# Designing a minibinder for a bacterial AIG2-like domain

The target is a bacterial gamma-glutamylcyclotransferase AIG2-like domain-containing protein.

Target sequence: MKPLFVYGTLCPGRSNAHILEAIGGEWRPGYVTGTFYARGWGAAADFPGIVLDAHGPRVNGYLFLSDRLAAHWPMLDDFEEGYDRVPVEVTTDDGQQISAWIYQLQPRG

Starting design, an 85-residue minibinder and the first reference: PPPEEELMARYAARLARLRAEFHALMRGRGADIRELERMKRELEEFLADIESSEDENEELIREVKVLIVFLDAAIQQKQRGDARR

Computed backbone of the complex, before any changes:
Amino acid sequence: MKPLFVYGTLCPGRSNAHILEAIGGEWRPGYVTGTFYARGWGAAADFPGIVLDAHGPRVNGYLFLSDRLAAHWPMLDDFEEGYDRVPVEVTTDDGQQISAWIYQLQPRG
Amino acid sequence: PPPEEELMARYAARLARLRAEFHALMRGRGADIRELERMKRELEEFLADIESSEDENEELIREVKVLIVFLDAAIQQKQRGDARR
Repeated sequence: MKPLFVYGTLCPGRSNAHILEAIGGEWRPGYVTGTFYARGWGAAADFPGIVLDAHGPRVNGYLFLSDRLAAHWPMLDDFEEGYDRVPVEVTTDDGQQISAWIYQLQPRG
Repeated sequence: PPPEEELMARYAARLARLRAEFHALMRGRGADIRELERMKRELEEFLADIESSEDENEELIREVKVLIVFLDAAIQQKQRGDARR
């Protein structure tokens, strides 16, 4: 099952960490590459976001690994209004590449 | 009739309906905070009902609690429309 990479308010210790804590799982630090925005646009205007870019700077975050994620993707997608869930390669702190899901900012209209 | 199986089927159907209602509120008609708060009250009553039954189901309890957490997050997001930060 693919993990979820988080880099904003869903991260451990952040304002929405309790959502993934309720689902239950394990955390591993890692990074992706892209342009990080402290504030997005549209429905995401009050929240941070990323636009993925293989040649962009590193954006640190966490992999969330859980066998319960499959049952909760629809609710996570609803929660992540203004973002698209797309595949990404995450580099862990020990240098492994892990295929994951990430929520990136939707294109500007 | 197997009353245990009927109760668990009733609980599962109620959870499925509440999940579908949440999806509809978030996607189709623009959620009113009052509708979200009504759903939260219904879920809290549902959780209390499950927890008082002799046939506790830990996974069902977990799933109801997860839906409550998403509902709280949705309410907070609607309230933050006036905060902007």

All structures and outcomes here are computational predictions about the interface, not measurements.

## Helix 3 and the target's nonpolar face

Problem: Binder Val69, in helix 3, rests against target His18, Ile19 and Ala22; loop residue Arg85 has no lasting contact. Is V69A with R85K a predicted upgrade or downgrade for binding?

Solution: An upgrade, and the new reference. Ala69 keeps His18 and Ile19 and hydrogen-bonds to His18 through its backbone, while binder Leu67 reaches target Met75. A few contacts elsewhere lapse. Lys85 stays clear of the target, so the likelier cause is the smaller alanine letting the helix settle differently.

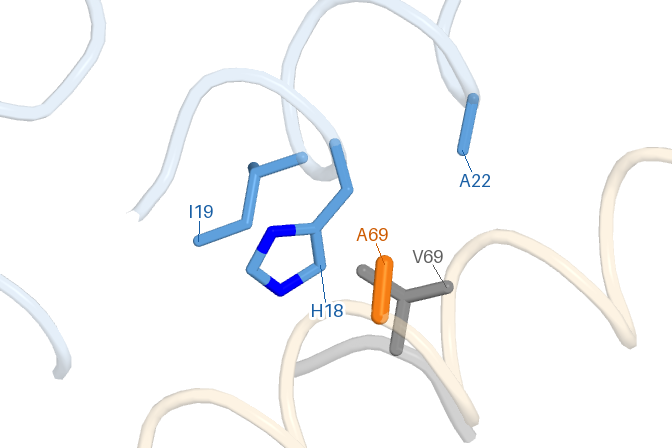
V69A beside target His18, Ile19 and Ala22, with the old side chain gray, the new one orange and target residues blue. In every panel, a dashed line is a polar contact in that particular model; the discussion ignores those that don't recur across predictions.

Problem: Binder Phe70 covers target Ile19, Met75, Leu76 and Phe79, while Asp72 grazes target His18. How should F70M with D72S rank against the reference in predicted binding?

Solution: Below it. Met70 loses Phe79, and Ser72 still only grazes His18. Flexible methionine may fit this nonpolar patch less snugly, though neither mutation is tested alone.

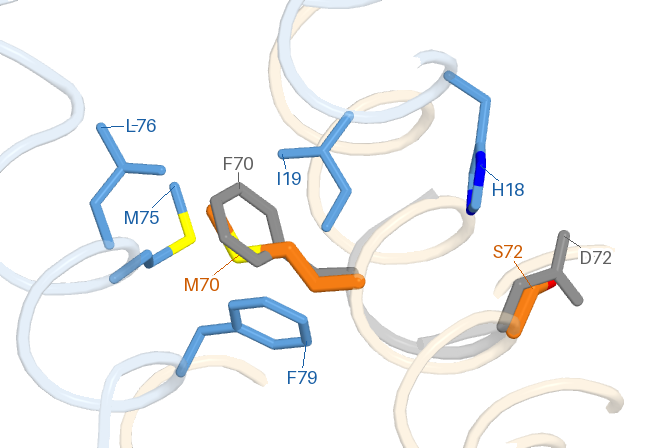
F70M and D72S with target His18, Ile19, Met75, Leu76 and Phe79.

Problem: Near Phe70, binder Ala73 touches target Phe79, and Gln76 brushes target Ser15, Asn16 and His18. Do F70K, A73L and Q76T together help or hurt predicted binding?

Solution: They hurt badly, leaving no reliable model of the complex. Burying a charged lysine among nonpolar side chains is probably costly, and leucine may overcrowd position 73.

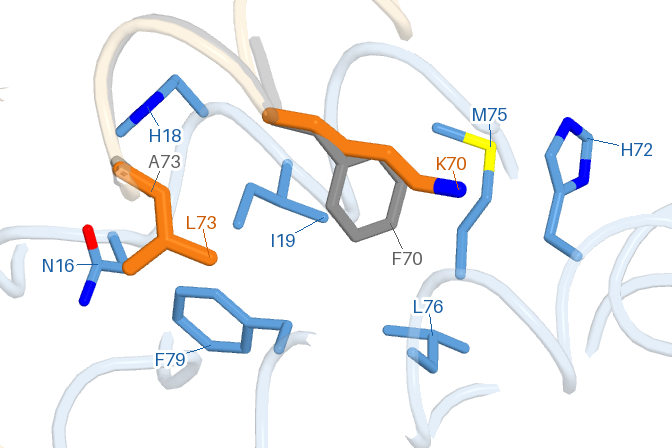
F70K and A73L laid onto the earlier design's pose, near target Ile19, Met75 and Phe79.

## Around the target's Arg68, His72 and Met75

Problem: In helix 3, binder Arg62 lies against target Arg68 despite their like charges, and Glu63 hydrogen-bonds to target His72. How does predicted binding shift, if at all, with R62M and E63Y?

Solution: Sharply downward. Met62 still touches Arg68, and Tyr63 trades the hydrogen bond for contact with target His72 and Met75. Any relief from charge repulsion seems outweighed, perhaps by the loss of arginine or the bulk of tyrosine.

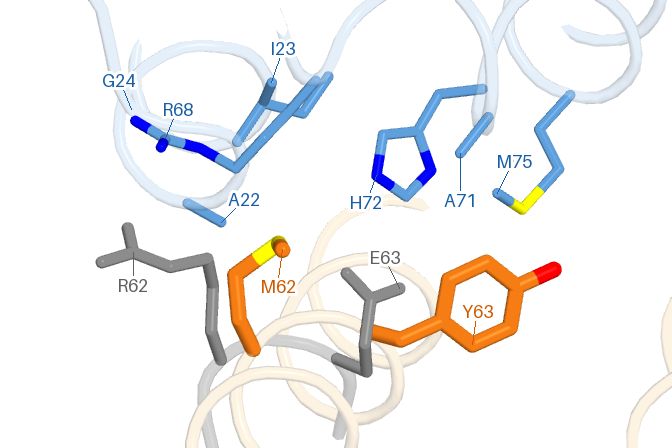
R62M and E63Y near target Arg68, His72 and Met75.

Problem: Binder Arg62 adjoins target Arg68, and Gln77, farther along helix 3, touches target Phe47. Would R62W with Q77V strengthen the predicted grip?

Solution: No, it weakens it. Trp62 hydrogen-bonds to the backbone of target Ala22 and meets Ile23, Arg68 and His72, while Val77 keeps Phe47. These richer contacts do not explain the decline.

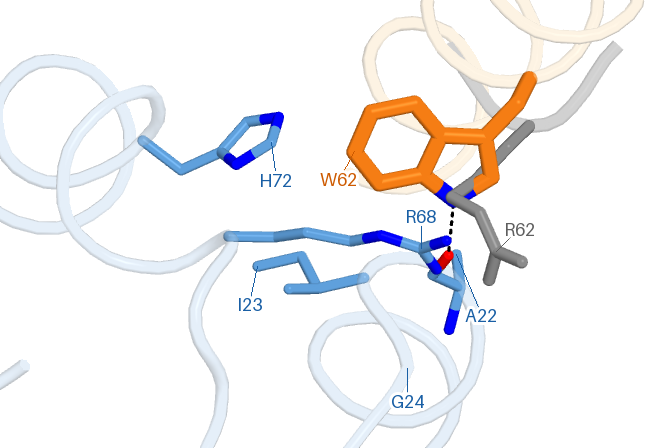
R62W among target Ala22, Ile23, Arg68 and His72.

Problem: One turn from Arg62 and its contact with target Arg68, binder Val66 sits against target Ala22 and Ile23. Is R62S with V66A predicted to be deleterious to binding?

Solution: Yes, severely, and the binder can no longer be placed with confidence. Shortening both side chains probably removes too much of the surface that seats this end of the helix.

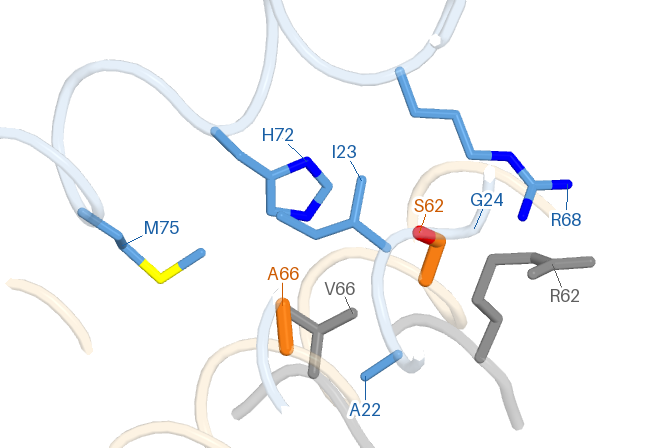
R62S and V66A with target Ala22, Ile23 and Arg68.

## The patch around the target's Ile19 and Met75

Problem: Binder His23, in helix 1, touches target Met75. Phe70 spans target Ile19, Met75, Leu76 and Phe79, and Ala73 also meets Phe79. Is the H23A, F70A and A73L design a predicted upgrade or downgrade?

Solution: A large downgrade, with no trustworthy binding pose. Two alanines probably leave Met75 poorly covered, and leucine at 73 does not rescue the design.

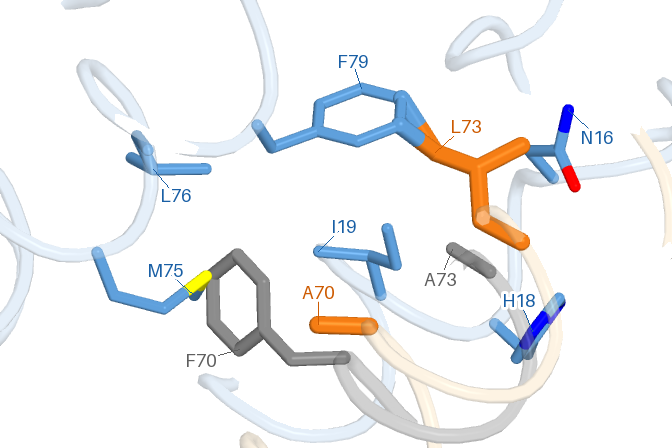
F70A and A73L near target Ile19, Met75, Leu76 and Phe79.

Problem: Binder Arg62 leans on target Arg68, and Phe70 occupies the nonpolar patch. Where should R62G with F70A rank in predicted binding?

Solution: Below the reference. Gly62 makes no lasting contact, Ala70 keeps only target Met75, and binder Glu63 loses its hydrogen bond. Lost packing is the likely cost. A pose survives despite F70A, suggesting that H23A or A73L contributed to the previous design's collapse.

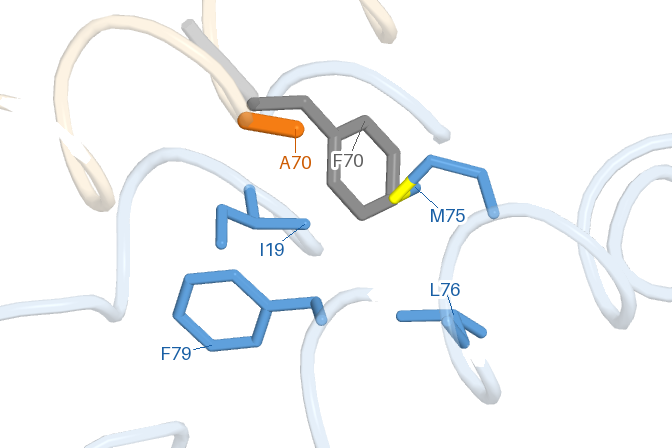
F70A facing target Ile19, Met75, Leu76 and Phe79.

Problem: Binder Phe22, in helix 1, shares target Met75 with Phe70. Does F22W with F70Y help or hurt predicted binding?

Solution: It hurts. Trp22 keeps Met75, but Tyr70 loses target Leu76, and the bond from binder Glu63 to target His72 disappears. Tyrosine's hydroxyl may suit this greasy site poorly, or the larger rings may disturb the fit.

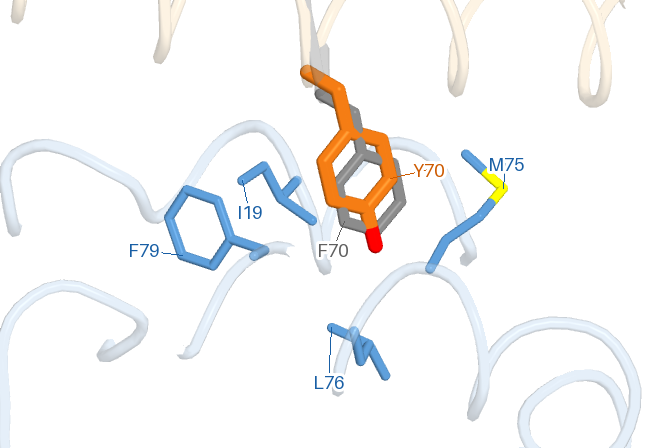
F70Y against target Ile19, Met75, Leu76 and Phe79.

Problem: Binder Arg19, in helix 1, has no persistent target contact, while Phe70 touches target Ile19, Met75, Leu76 and Phe79. How does predicted binding shift with R19Q and F70I?

Solution: Upward, and this design becomes the reference. Gln19 reaches Met75, and Ile70 keeps all but Leu76. Binder Phe22, His23 and Met26 now meet target Asp78, although Glu63 loses its hydrogen bond. Compact, branched isoleucine may cover the patch while letting helix 1 approach, but Gln19 could also be responsible.

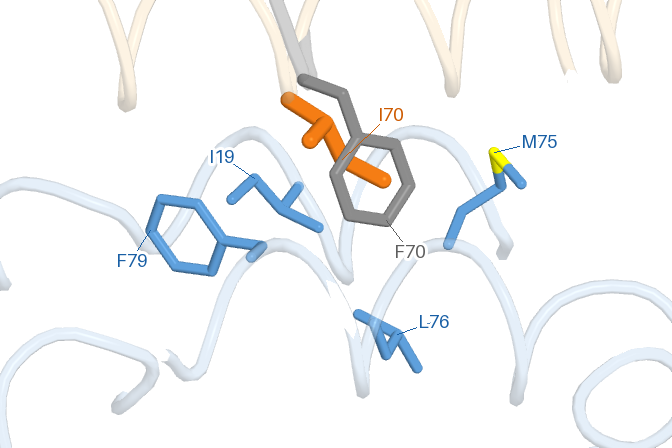
F70I against target Ile19, Met75, Leu76 and Phe79.

## The interface from center to rim

Problem: Binder Gln19 touches target Met75, and Gln76 skims target Asn16. Would Q19W with Q76R strengthen the predicted grip?

Solution: No, it loosens it. Trp19 keeps Met75, and Arg76 hydrogen-bonds to target Asn16, His18 and the Ser15 backbone. However, binder Phe22 loses target Asp78. Tryptophan may displace helix 1, and exposed hydrogen bonds often gain little because they compete with water.

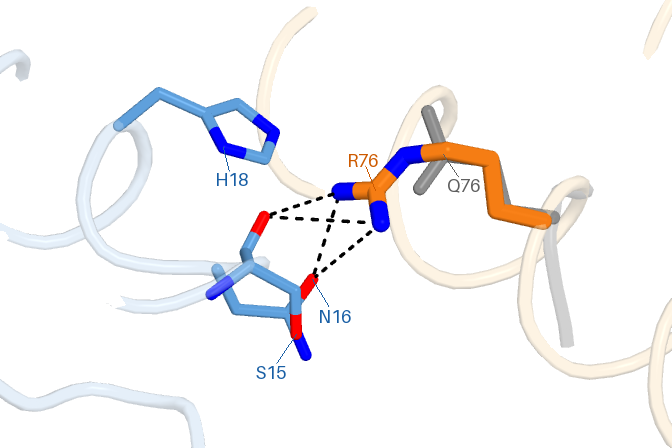
Q76R beside target Ser15, Asn16 and His18.

Problem: Binder Arg62 touches target Arg68, and Ile70 touches target Ile19, Met75 and Phe79. Is R62K with I70V predicted to be deleterious?

Solution: Yes, strongly. Both new residues keep those partners, but binder Gln19 loses Met75, and Phe22 and His23 lose target Asp78. Valine may be too small to maintain the fit, or lysine may be a poor substitute for arginine's flat, hydrogen-bonding tip.

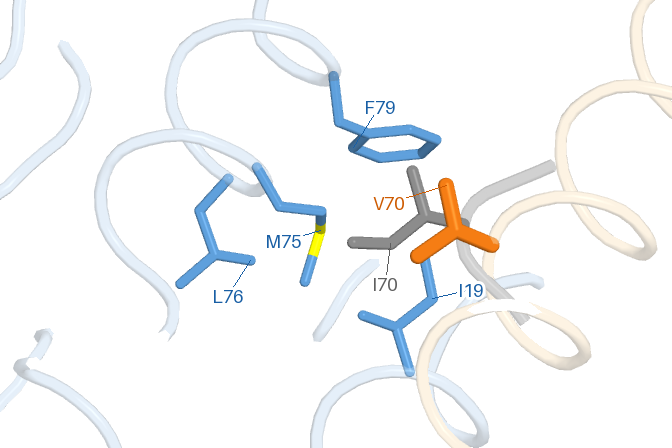
I70V with target Ile19, Met75, Leu76 and Phe79.

Problem: Binder Met26, in helix 1, rests on target Asp78, and Arg62 on target Arg68. Is M26K with R62M a predicted upgrade or downgrade?

Solution: A large downgrade. Lys26 leaves Asp78 and, along with binder Arg29, forms a salt bridge to target Glu81. Met62 touches target Ile23 and Arg68. The added contacts do not account for the drop; both R62M designs fare badly, which casts suspicion on that mutation without isolating it.

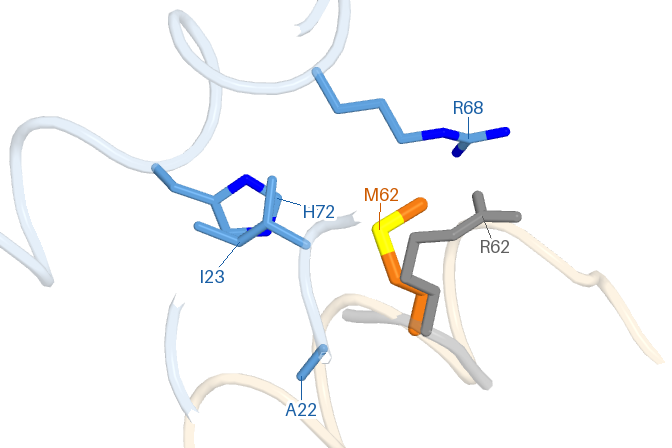
R62M near target Ala22, Ile23, Arg68 and His72.

## Helix 3 between the target's Asn16 and His72

Problem: Binder Glu63 now just brushes target His72, Ala73 touches target Ile19 and Phe79, and loop residue Ala83 has no regular partner. How should the E63M, A73S and A83P design rank in predicted binding?

Solution: Above the reference, which it replaces. Ser73 hydrogen-bonds to target Asn16, Met63 lightly touches target Ala71, His72 and Met75, and Pro83 stays free. Binder Arg62 gains target Ile23 and His72, and Val66 gains Met75, although Gln19 loses it. A small polar side chain at 73 and closer seating of helix 3 could both contribute.

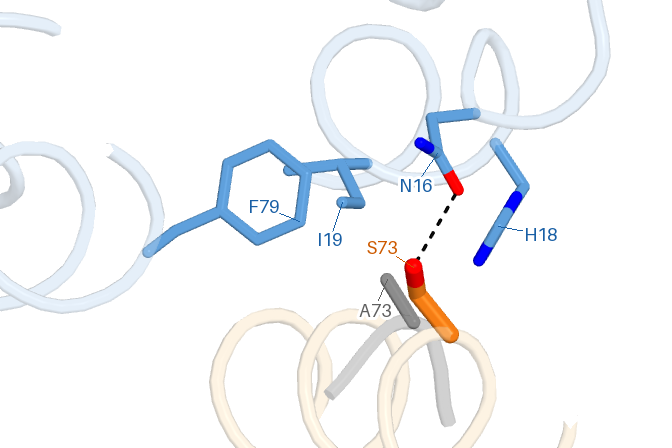
A73S with target Asn16, His18, Ile19 and Phe79.

Problem: Binder Met63 grazes target Ala71, His72 and Met75, while loop residue Arg29 has no stable contact. Does R29E with M63F help or hurt predicted binding?

Solution: It hurts greatly. Phe63 rests against Met75, Glu29 finds no partner, and binder Arg62 loses His72. As with tyrosine, a rigid ring at 63 may crowd its neighbors. Glu29 may also be unwelcome facing the target's acidic side.

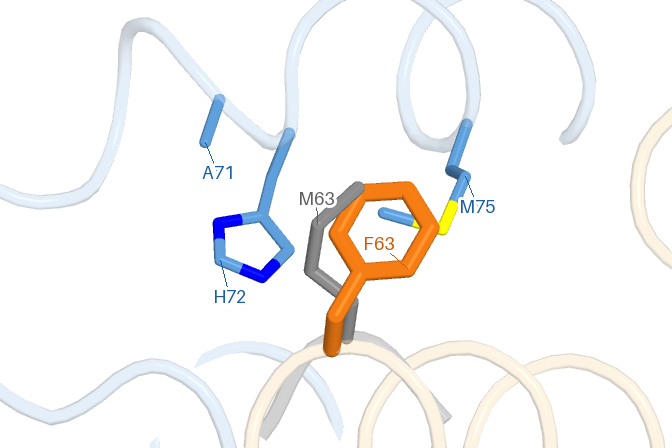
M63F beside target Ala71, His72 and Met75.

Problem: Binder Arg62 hydrogen-bonds to the backbone of target Ile23 and touches Ile23, Arg68 and His72. Val66 nestles among target Ala22, Ile23, His72 and Met75. How does predicted binding shift with R62D and V66L?

Solution: Steeply downward, with no dependable pose. Aspartate complements the charge of Arg68 but probably lacks arginine's reach and cannot donate that hydrogen bond. Leucine may also overfill valine's niche.

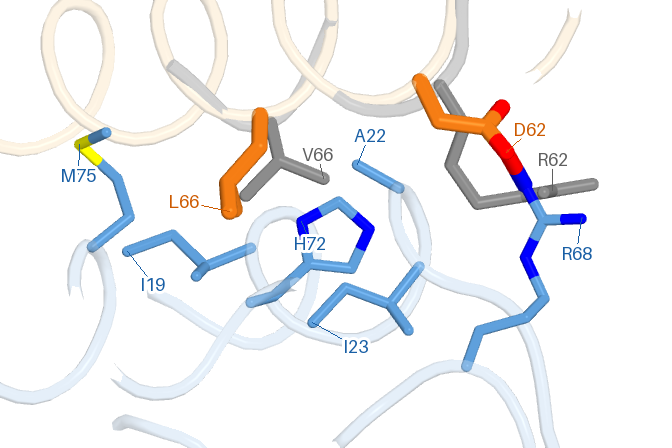
V66L and R62D among target Ala22, Ile23, Arg68, His72 and Met75.

## What the target wants from a binder

The best design carries R19Q, E63M, V69A, F70I, A73S, A83P and R85K. Its interface is confidently modelled, and it is predicted to bind far better than the start.

Final sequence: PPPEEELMARYAARLARLQAEFHALMRGRGADIRELERMKRELEEFLADIESSEDENEELIRMVKVLIAILDSAIQQKQRGDPRK

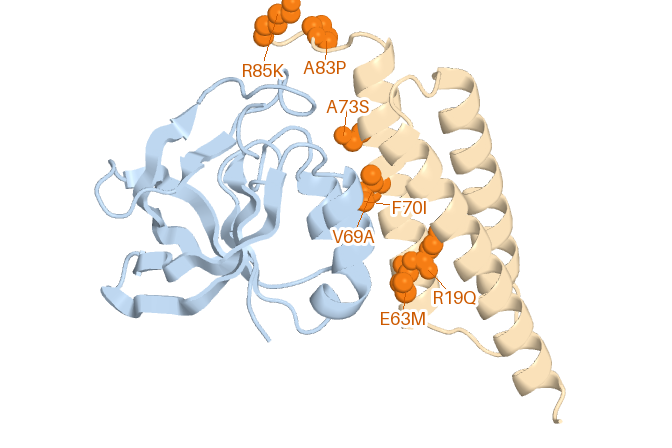
The final complex, with the target pale blue, the binder pale orange and side chains that differ from the start as orange spheres.

The predictions favor a closely fitted nonpolar center on helix 3, with binder Val66, Leu67 and Ile70 together covering target Ile19, Ala22, Ile23, Met75 and Phe79. They favor small residues alongside: Ala69 by target His18, and Ser73 bonding to target Asn16. Flexible Met63 suits the edge, Gln77 meets target Phe47, and Phe22, His23 and Met26 hold helix 1 against target Asp78.

They also favor keeping binder Arg62, despite the like charge of target Arg68. Every design replacing it fares worse, though each includes another mutation.

With the same caveat, the predictions argue against charge or very small side chains at binder position 70, aromatic rings at 63, leucine at 73 and resizing Val66. Extra hydrogen bonds or salt bridges at the rim do not by themselves ensure better predicted binding.